Student: The target is a DJ-1/PfpI family protein from Escherichia coli: MKKIAILITDDISVFHLSVPLAIFADIIPDHSLFNVVLCSVQGKTIKTSHGMHITPEYDLSVLRTADMVIVPFWPSPDIVPEPQLTEALREAAQHNATIVSLCLGAYALAYSGLLEALLNKSNFC

The starting minibinder is: GFVRVWRNDDDDVLVITADDDTVIIEIQKKGQRIIVIFLLEYFRPYVLDDNTVVLDDGNSGNVLVIRRDDDGDFRVVVAPASEVFN

Predicted structure:
């Protein structure tokens, strides 16, 4: 069974949350394949863009044991993630979790340094 | 659609696959696998040259620039649309 951890953040739309839930929890009906869980920074209740409140079961610690981490949303390209979030995303990647983002979620991955591959360069250049 | 496959000397790989509905960016580096998925209903891709693809969300004034440098590095960075498109 694969653990799929979905990160939720303030202002997330129900649509962006629904995509990974539909894929891993609903369309694939064999419940022995995926364990889908929600998390937020410190486990805090999230208010969606249309006023729904969601309290996830987990904080960011679940990312350390997840096989896949999904970041379906990010509120703005100008908002830098808190250090505890970028550290958790980097640690999950180092422990061989597949890190997936949707649409605006890419900004959180970019700020975490996950979307680059830089060769080790000498000081000469 | 289009496909781009970029590899550096450390065998890190970036693959961009675009069809009518989605753009998928897959990065494999140093034992890590990162997948970024865009729905083209919400993002517009622009292929500027062989080494540069831009994803524009149309609303924020910023874009994601996916590019390969002359020295073989590749990255995705956030940049103001005005600096990219002039």
């Amino acid at each position: 069974m694969k653990k799929i951890a979905i990160l939720i953040t303030d202002d997330i739309s129900v649509f962006h949350l629904s995509v990974p839930l539909a894929i891993f929890a609903d369309i694939i009906p064999d419940h022995s394949l995926f364990n889908v869980v929600l998390c937020s920074v410190q486990g805090k209740t999230i208010k969606t863009s249309h006023g729904m409140h969601i309290t996830p079961e987990y904080d960011l610690s679940v990312l350390r044991t997840a096989d896949m981490v999904i970041v379906p949303f990010w509120p703005s390209p100008d908002i830098v993630p808190e250090p505890q979030l970028t550290e958790a995303l980097r640690e999950a990647a180092q422990h061989n979790a597949t890190i997936v983002s949707l649409c605006l979620g890419a900004y959180a991955l970019a700020y975490s340094g996950l979307l680059e591959a830089l060769l080790n360069k000498s000081n000469f250049c | 659609g289009f496909v781009r496959v970029w590899r550096n000397d450390d065998d890190d790989v970036l693959v961009i696959t675009a069809d009518d509905d989605t753009v998928i960016i897959e990065i494999q580096k140093k034992g890590q696998r990162i997948i970024v998925i865009f729905l083209l209903e919400y993002f517009r891709p622009y292929v500027l040259d062989d080494n540069t693809v831009v994803l524009d969300d149309g609303n924020s004034g910023n874009v994601l620039v996916i590019r390969r440098d002359d020295d073989g590095d590749f990255r995705v960075v956030v940049a103001p649309a005005s600096e990219v498109f002039n």

Tutor: All the structures and binding changes we discuss come from prediction, not measurement.

Student: True or false: the L14A variant and the starting design bind the target about equally?

Tutor: True, as predicted. Neither leucine nor alanine at this binder strand position keeps up a contact with the target, which probably explains the indifference. The starting design remains the parent sequence, which changes only when a variant improves on it.

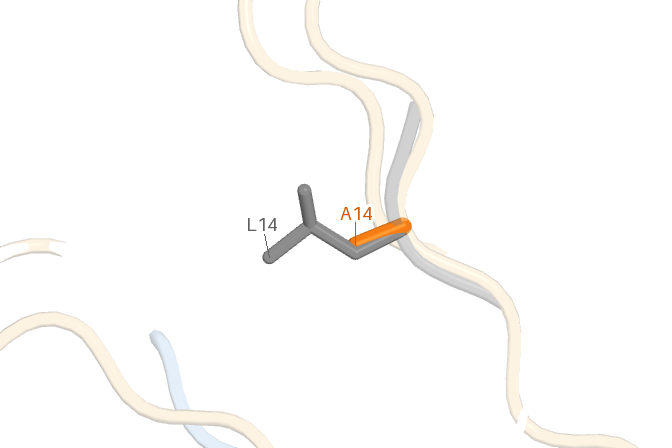
L14A, with no target residue near enough to draw; close-ups show old side chains in gray, new ones in orange and target residues in blue. These views use one predicted model apiece and draw its polar contacts as dashes; a bond that most other predictions lack is treated as absent in the text.

Student: What does D10K do to affinity?

Tutor: Nothing meaningful, in the model. The binder's loop residue Asp10 rests against target Leu119. Lysine keeps that contact and adds a hydrogen bond to its backbone, while binder Asp57 gains one to target Tyr107. Extra hydrogen bonds need not pay, since polar groups give up water to form them.

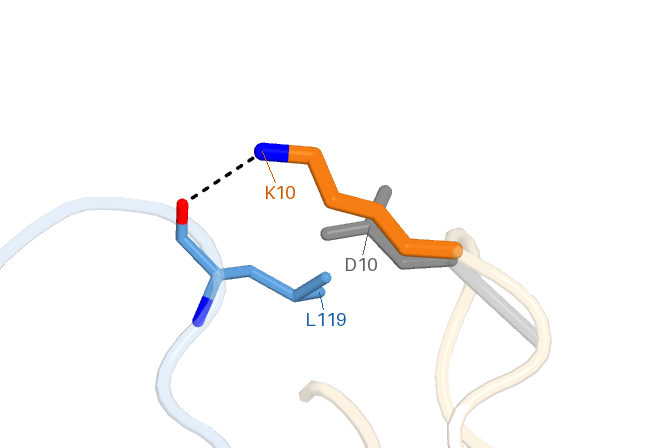
D10K beside target Leu119.

Student: Would L64I bind weaker than the parent sequence, or stronger?

Tutor: Weaker, by the prediction. Leu64, on a binder strand, lies against target Tyr107, which isoleucine only grazes. Binder contacts with target Leu114, Ala117 and Leu119 also disappear. Isoleucine branches closer to the backbone, so shape seems to matter here as well as greasiness.

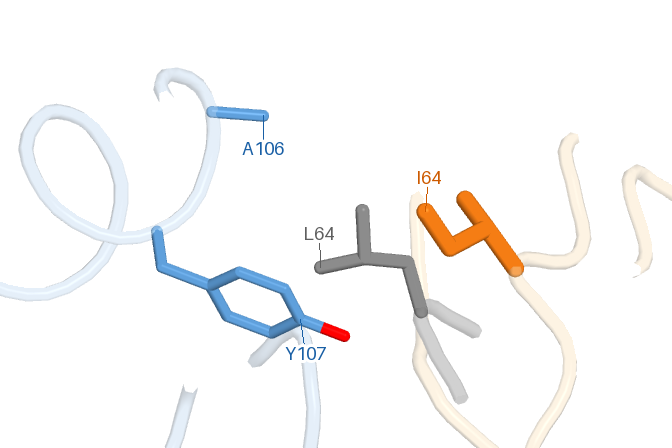
L64I with target Ala106 and Tyr107.

Student: Is it true that a variant with G31P, I34Y, V36E and F43L binds about as well as the parent?

Tutor: False; predicted binding is far worse, and no reliable bound arrangement emerges. In the parent, binder Ile34 meets target Ile99 and Leu114, Val36 meets Ala106 and Leu115, and Phe43 meets Cys103 and Leu104, while Gly31 skims Asn96. A charged glutamate in that nonpolar setting is suspect, but the four substitutions cannot be separated.

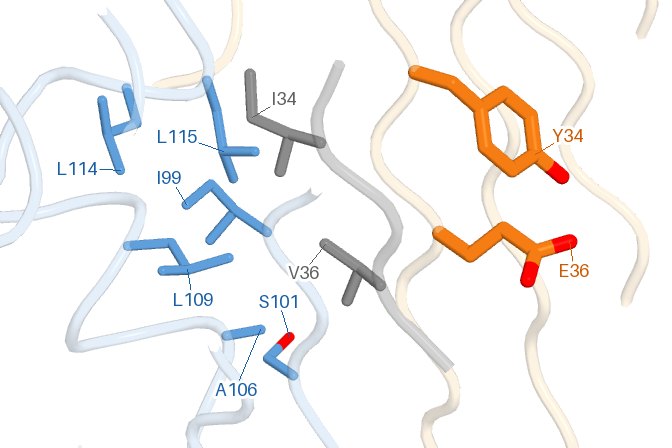
V36E and I34Y amid target Ile99, Ser101, Ala106, Leu109, Leu114 and Leu115.

Student: What does V36K alone do?

Tutor: It lowers predicted affinity sharply, again leaving no trustworthy complex. Binder Val36 sits on the strand that pairs with the target, facing its Ala106 and Leu115. Burying a charge there is probably costly, which would fit both lysine and the earlier glutamate.

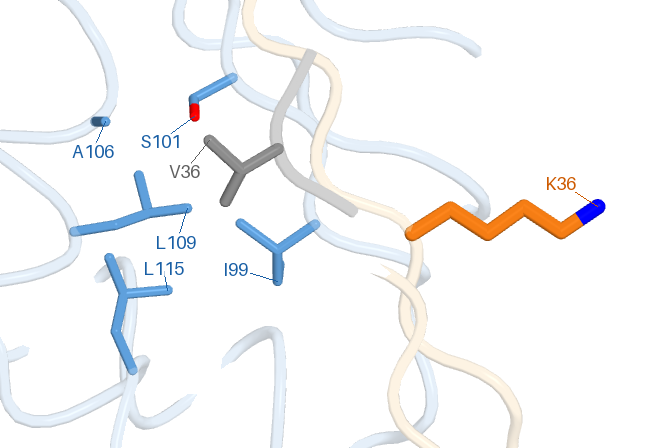
V36K laid onto the earlier design's pose, with target Ile99, Ser101, Ala106, Leu109 and Leu115.

Student: Would N62R bind weaker or stronger?

Tutor: Stronger, the model suggests. Asn62, on a binder strand, hydrogen-bonds to Asp78 in a target loop. Arginine makes a salt bridge there and also leans on target Pro77, so its charge and length both appear useful. The bond from binder Asp57 to target Tyr107 appears too, though it brought no evident gain with D10K. This variant becomes the parent sequence.

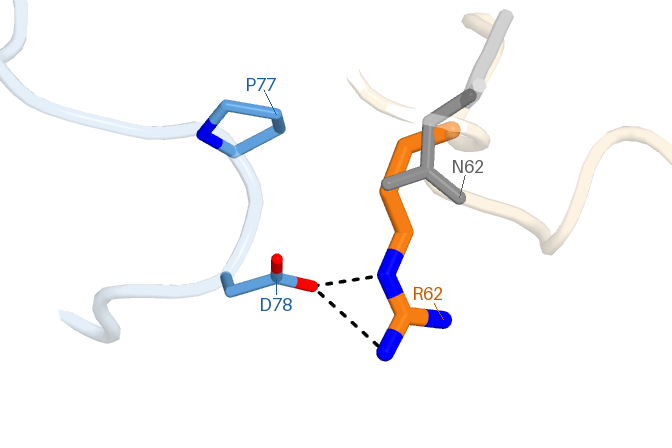
N62R with target Pro77 and Asp78.

Student: S60D and this new parent bind about equally: true or false?

Tutor: False; the variant is predicted to bind worse. Binder Ser60, in a loop, touches target Pro77. Aspartate loses that contact, although binder Asn59 picks it up. A negative charge may be unwelcome so near target Asp78.

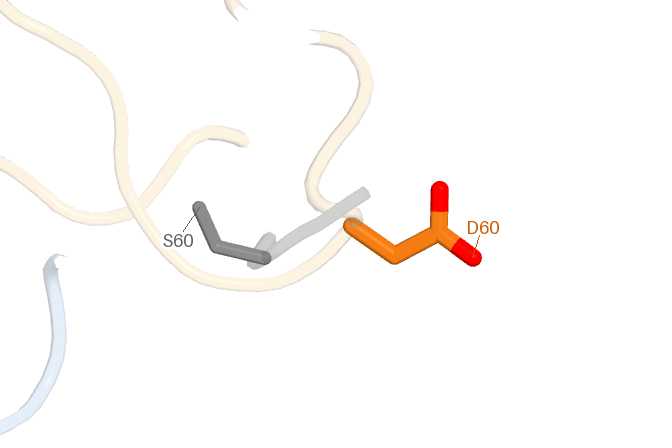
S60D, with the old binder laid onto the new pose and no target residue near enough to draw.

Student: How does I35V affect affinity?

Tutor: Computed affinity holds steady. Binder Ile35 makes backbone hydrogen bonds with target Ile99 and Ser101, pairing the two strands, and its side chain touches Thr98 and Val100. Valine gives up the side-chain contacts but keeps the pairing, which appears to matter more.

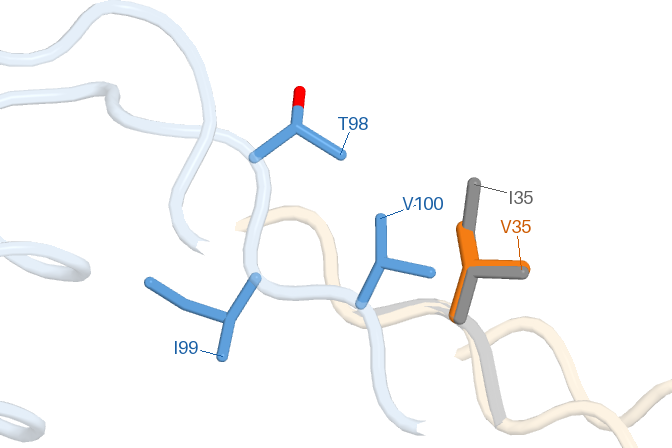
I35V beside target Thr98, Ile99 and Val100.

Student: Would D10V be weaker or stronger?

Tutor: Probably neither; the predictions are roughly equal. In this parent, binder Asp10 contacts target Leu119 and hydrogen-bonds to the backbone of Asn120, whereas valine merely brushes Leu119. With acidic, basic and nonpolar residues all tolerated, this position seems to contribute little.

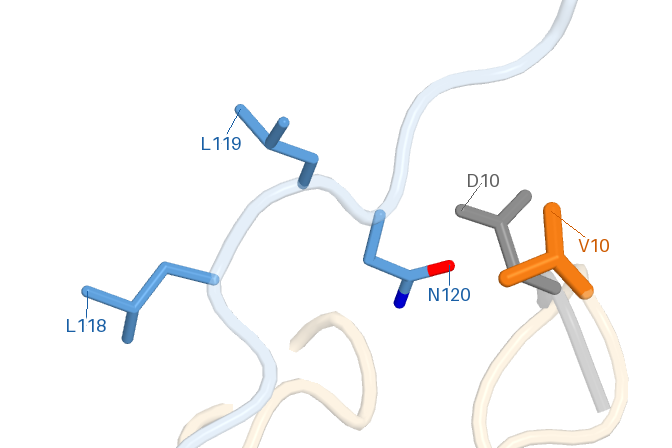
D10V near target Leu118, Leu119 and Asn120.

Student: True or false: N8H binds about as well as the parent?

Tutor: False; it is modelled as far worse. Asn8, on the binder's first strand, rests against target Leu119, and histidine finds no lasting contact. The binder repositions, its Asp10, Asp12 and Ile27 losing target Leu119, Ala117 and Leu115 respectively, though its Val77 gains Leu118. The bulkier ring may disturb how this edge sits.

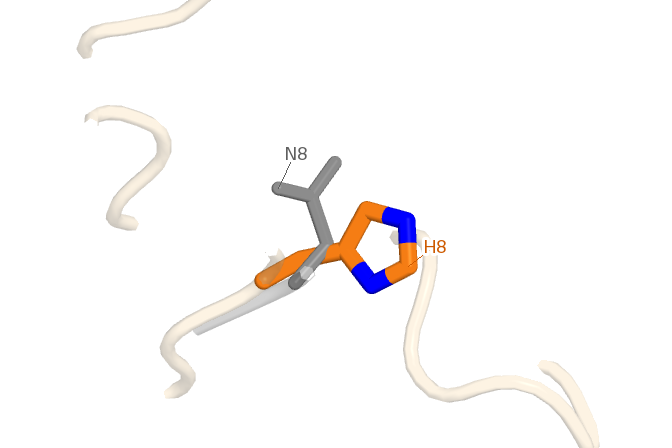
N8H, with the old binder laid onto the new pose and no target residue within drawing range.

Student: What do F43W, D57V, L64I and R75G do together?

Tutor: They lower predicted affinity greatly. At binder loop position 43, tryptophan loses phenylalanine's hold on target Cys103 and Leu104. Val57 trades a hydrogen bond to target Tyr107 for contact with Leu104, Ile64 still reaches Tyr107, and Gly75 loses arginine's contact with Glu116. The binder also settles differently. L64I was unfavorable alone, but its share here is unknown.

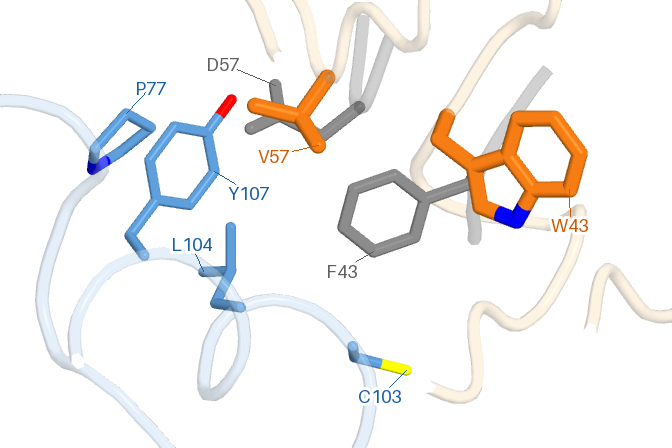
F43W and D57V with target Pro77, Cys103, Leu104 and Tyr107.

Student: Would D12G, F38D, L64S and V76F together bind weaker or stronger?

Tutor: Much weaker, in the prediction. Binder Gly12 loses target Ala117. Asp38 hardly reaches target Cys103, where phenylalanine covered both it and Ala106, and Ser64 nearly lets go of Tyr107. Phe76 keeps target Leu115 and adds Ala110, but loses valine's backbone bond. Stripping nonpolar cover is a plausible cause, though no substitution is isolated.

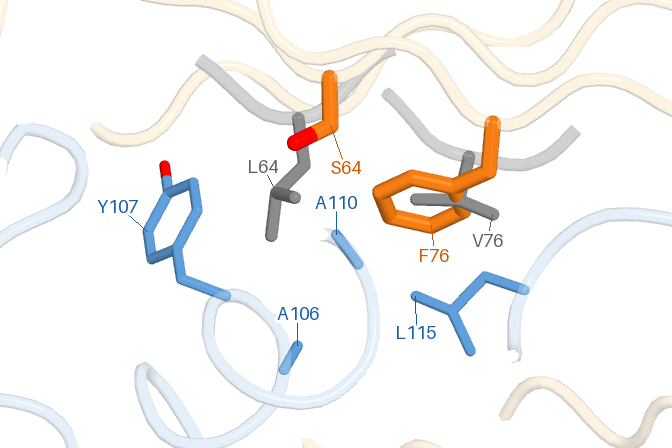
V76F and L64S with target Ala106, Tyr107, Ala110 and Leu115.

Student: F38L and the parent bind about equally. Is that true?

Tutor: True, according to the model. On the binder's pairing strand, leucine keeps target Cys103 but not Ala106. Binder Val36 and Leu39 lose some contacts, while Phe43 gains target Tyr107. A smaller hydrophobic side chain apparently suffices at 38.

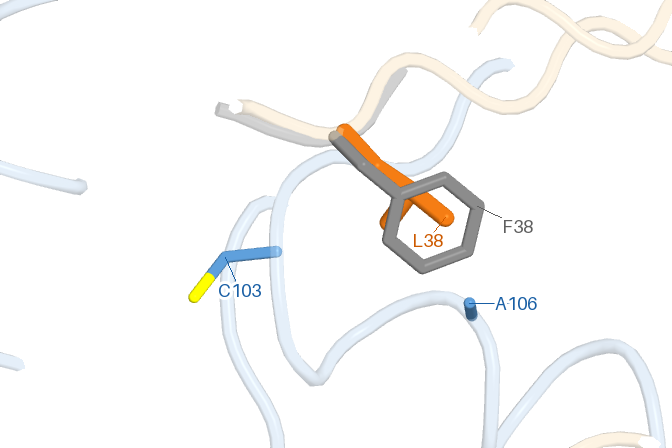
F38L with target Cys103 and Ala106.

Student: What does R33A do to affinity?

Tutor: It lowers it steeply, as computed. Alanine keeps the backbone bond to target Ile99 but loses arginine's contact with Thr98. Binder Ile34 and Ile35 also lose side-chain contacts with target Ile99 and Thr98. The long arginine may steady this end of the pairing strand, though the contacts hardly explain so large a drop.

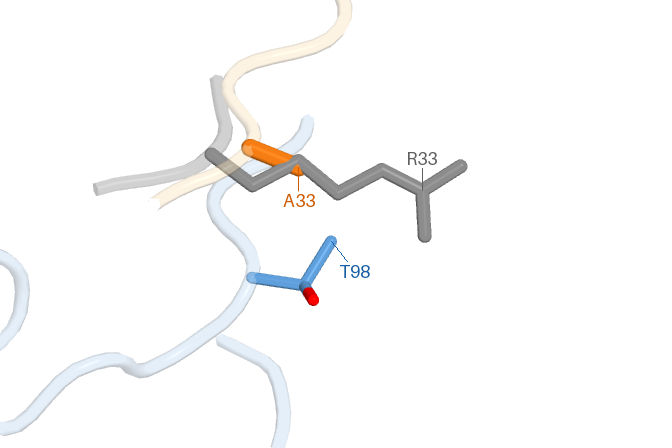
R33A beside target Thr98.

Student: Would L39F bind weaker or stronger?

Tutor: Stronger is the prediction. Leu39, at the other end of that binder strand, touches target Phe15 and Cys103. Phenylalanine also reaches His16, Val19 and Leu102, and binder Tyr42 joins in against Phe15, His16 and Cys103. The ring seems to fill this largely nonpolar patch better. The binder shifts, and its Asn8, Asp10 and Asp12 release the target, so those contacts look dispensable. This is the new parent sequence.

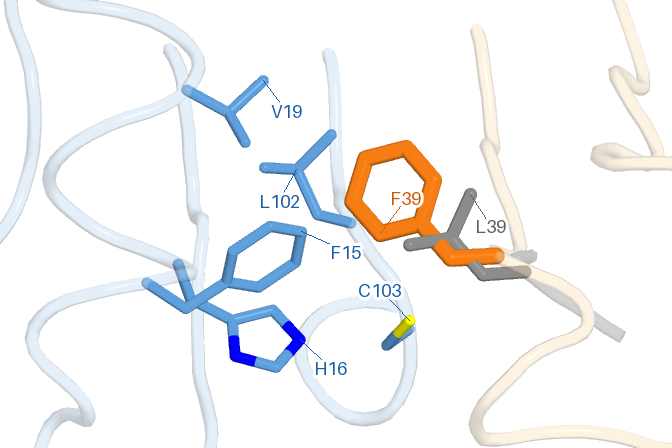
L39F among target Phe15, His16, Val19, Leu102 and Cys103.

Student: True or false: E83Q binds about as well as that parent?

Tutor: True, by the prediction. In the binder's helix, glutamate and glutamine alike only skim target Ser122 and Phe124, so the charge probably has little to act on.

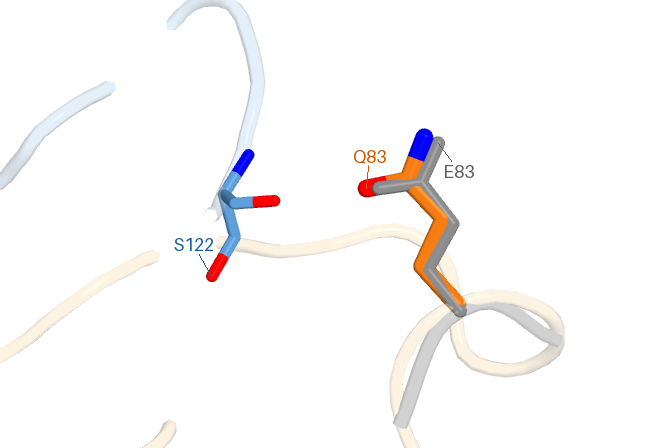
E83Q near target Ser122.

Student: What do I35L, V36I, I37V and Y42V do to affinity?

Tutor: They reduce it heavily in the model. Binder positions 35 and 37 keep their backbone pairing, though Leu35 loses target Thr98, and Ile36 makes firmer contact with target Leu115. Val42 loses tyrosine's contacts with target Phe15, His16 and Cys103, and binder Phe39 loses His16. Removing the loop's ring may be the costly part, but it is not tried alone.

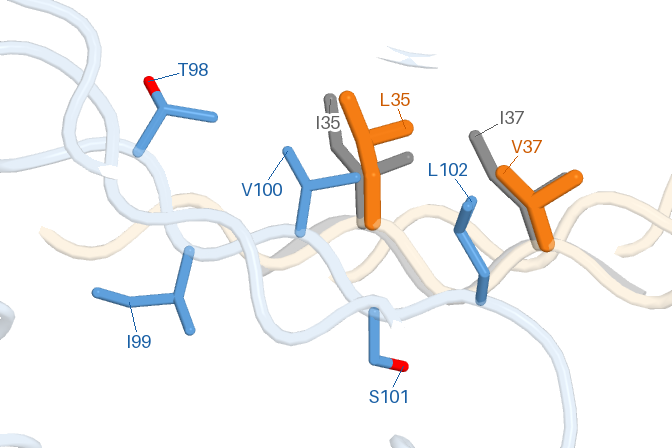
I35L and I37V along target Thr98 through Leu102.

Student: Would K29R, V36L, P45M and D71N together bind weaker or stronger?

Tutor: Stronger, as modelled. Binder Arg29 hydrogen-bonds to the backbone of target Glu116, replacing lysine's salt bridge. Leu36 rests on target Leu115, which valine by now only grazed. Positions 45 and 71 stay clear of the target before and after. The binder moves: its Ile34 trades target Ile99 for Leu115, Arg62 adds a backbone hydrogen bond with target Tyr107, and Phe39 loses His16. Better nonpolar packing may help, but the credit belongs to the set, and all four carry into the parent sequence.

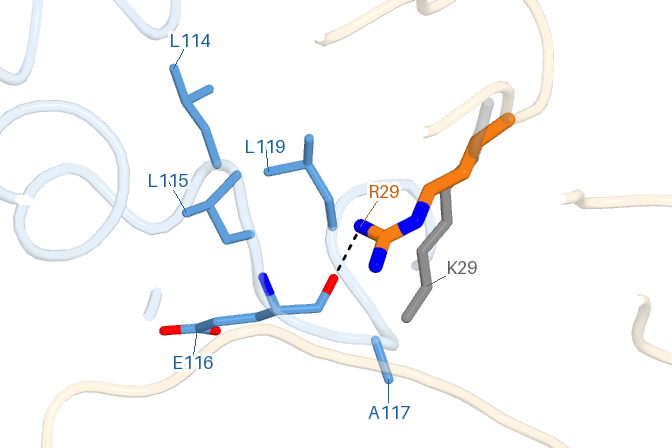
K29R with target Leu114, Leu115, Glu116, Ala117 and Leu119.

Student: Is it true that a variant with R33Y, I34V, F38D and V76R binds about as well as this parent?

Tutor: False; predicted binding is far worse. Binder Tyr33 trades target Thr98 for Asn96, Val34 loosens from Leu114 and Leu115, and Asp38 scarcely meets Cys103. Arg76 gains a salt bridge with target Glu116 and contact with Tyr111, but loses valine's backbone bond and packing with Leu115. The binder shifts, its Ser60 and Arg62 leaving target Pro77. New polar contacts seem not to repay the lost nonpolar ones, though no single culprit can be named.

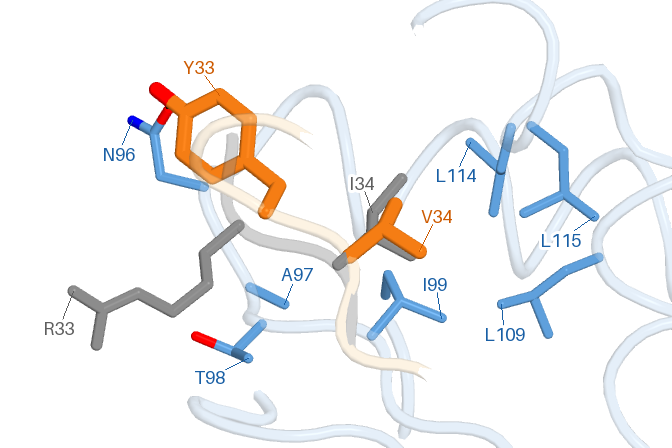
R33Y and I34V with target Asn96 through Ile99, Leu109, Leu114 and Leu115.

Student: Which design comes out best overall?

Tutor: The one carrying K29R, V36L, L39F, P45M, N62R and D71N, predicted to bind far better than the start, with a confidently modelled interface: GFVRVWRNDDDDVLVITADDDTVIIEIQRKGQRIILIFFLEYFRMYVLDDNTVVLDDGNSGRVLVIRRDDNGDFRVVVAPASEVFN

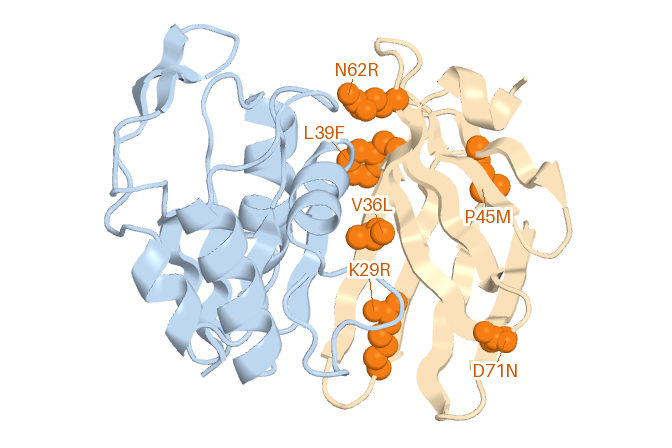
The final complex, with the target pale blue, the binder pale orange and side chains that differ from the start as orange spheres.

Student: So what does this target want from a binder?

Tutor: The predictions favor strand pairing surrounded by hydrophobic side chains. Binder positions 33, 35 and 37 bond to the backbone of target Ile99, Ser101 and Cys103, and Val76 to that of Leu115. Nonpolar residues at binder 34 and 36 cover target Leu114 and Leu115, and phenylalanine or leucine at 38 covers Cys103. Phenylalanine is preferred to leucine at 39, against target Phe15, with the binder's Tyr42 and Phe43 alongside on target His16 and Leu104. Binder Leu64 suits target Tyr107, and arginine is favored at 62, opposite target Asp78, and at 33, over Thr98.

The predictions disfavor charge at binder 36, aspartate at 60, histidine at 8, alanine at 33 and isoleucine at 64. Aspartate at 38 and the loss of Tyr42 also look risky, though they appear only in combinations. Binder positions 10, 14 and 83 tolerate the substitutions tried and seem to offer little to gain.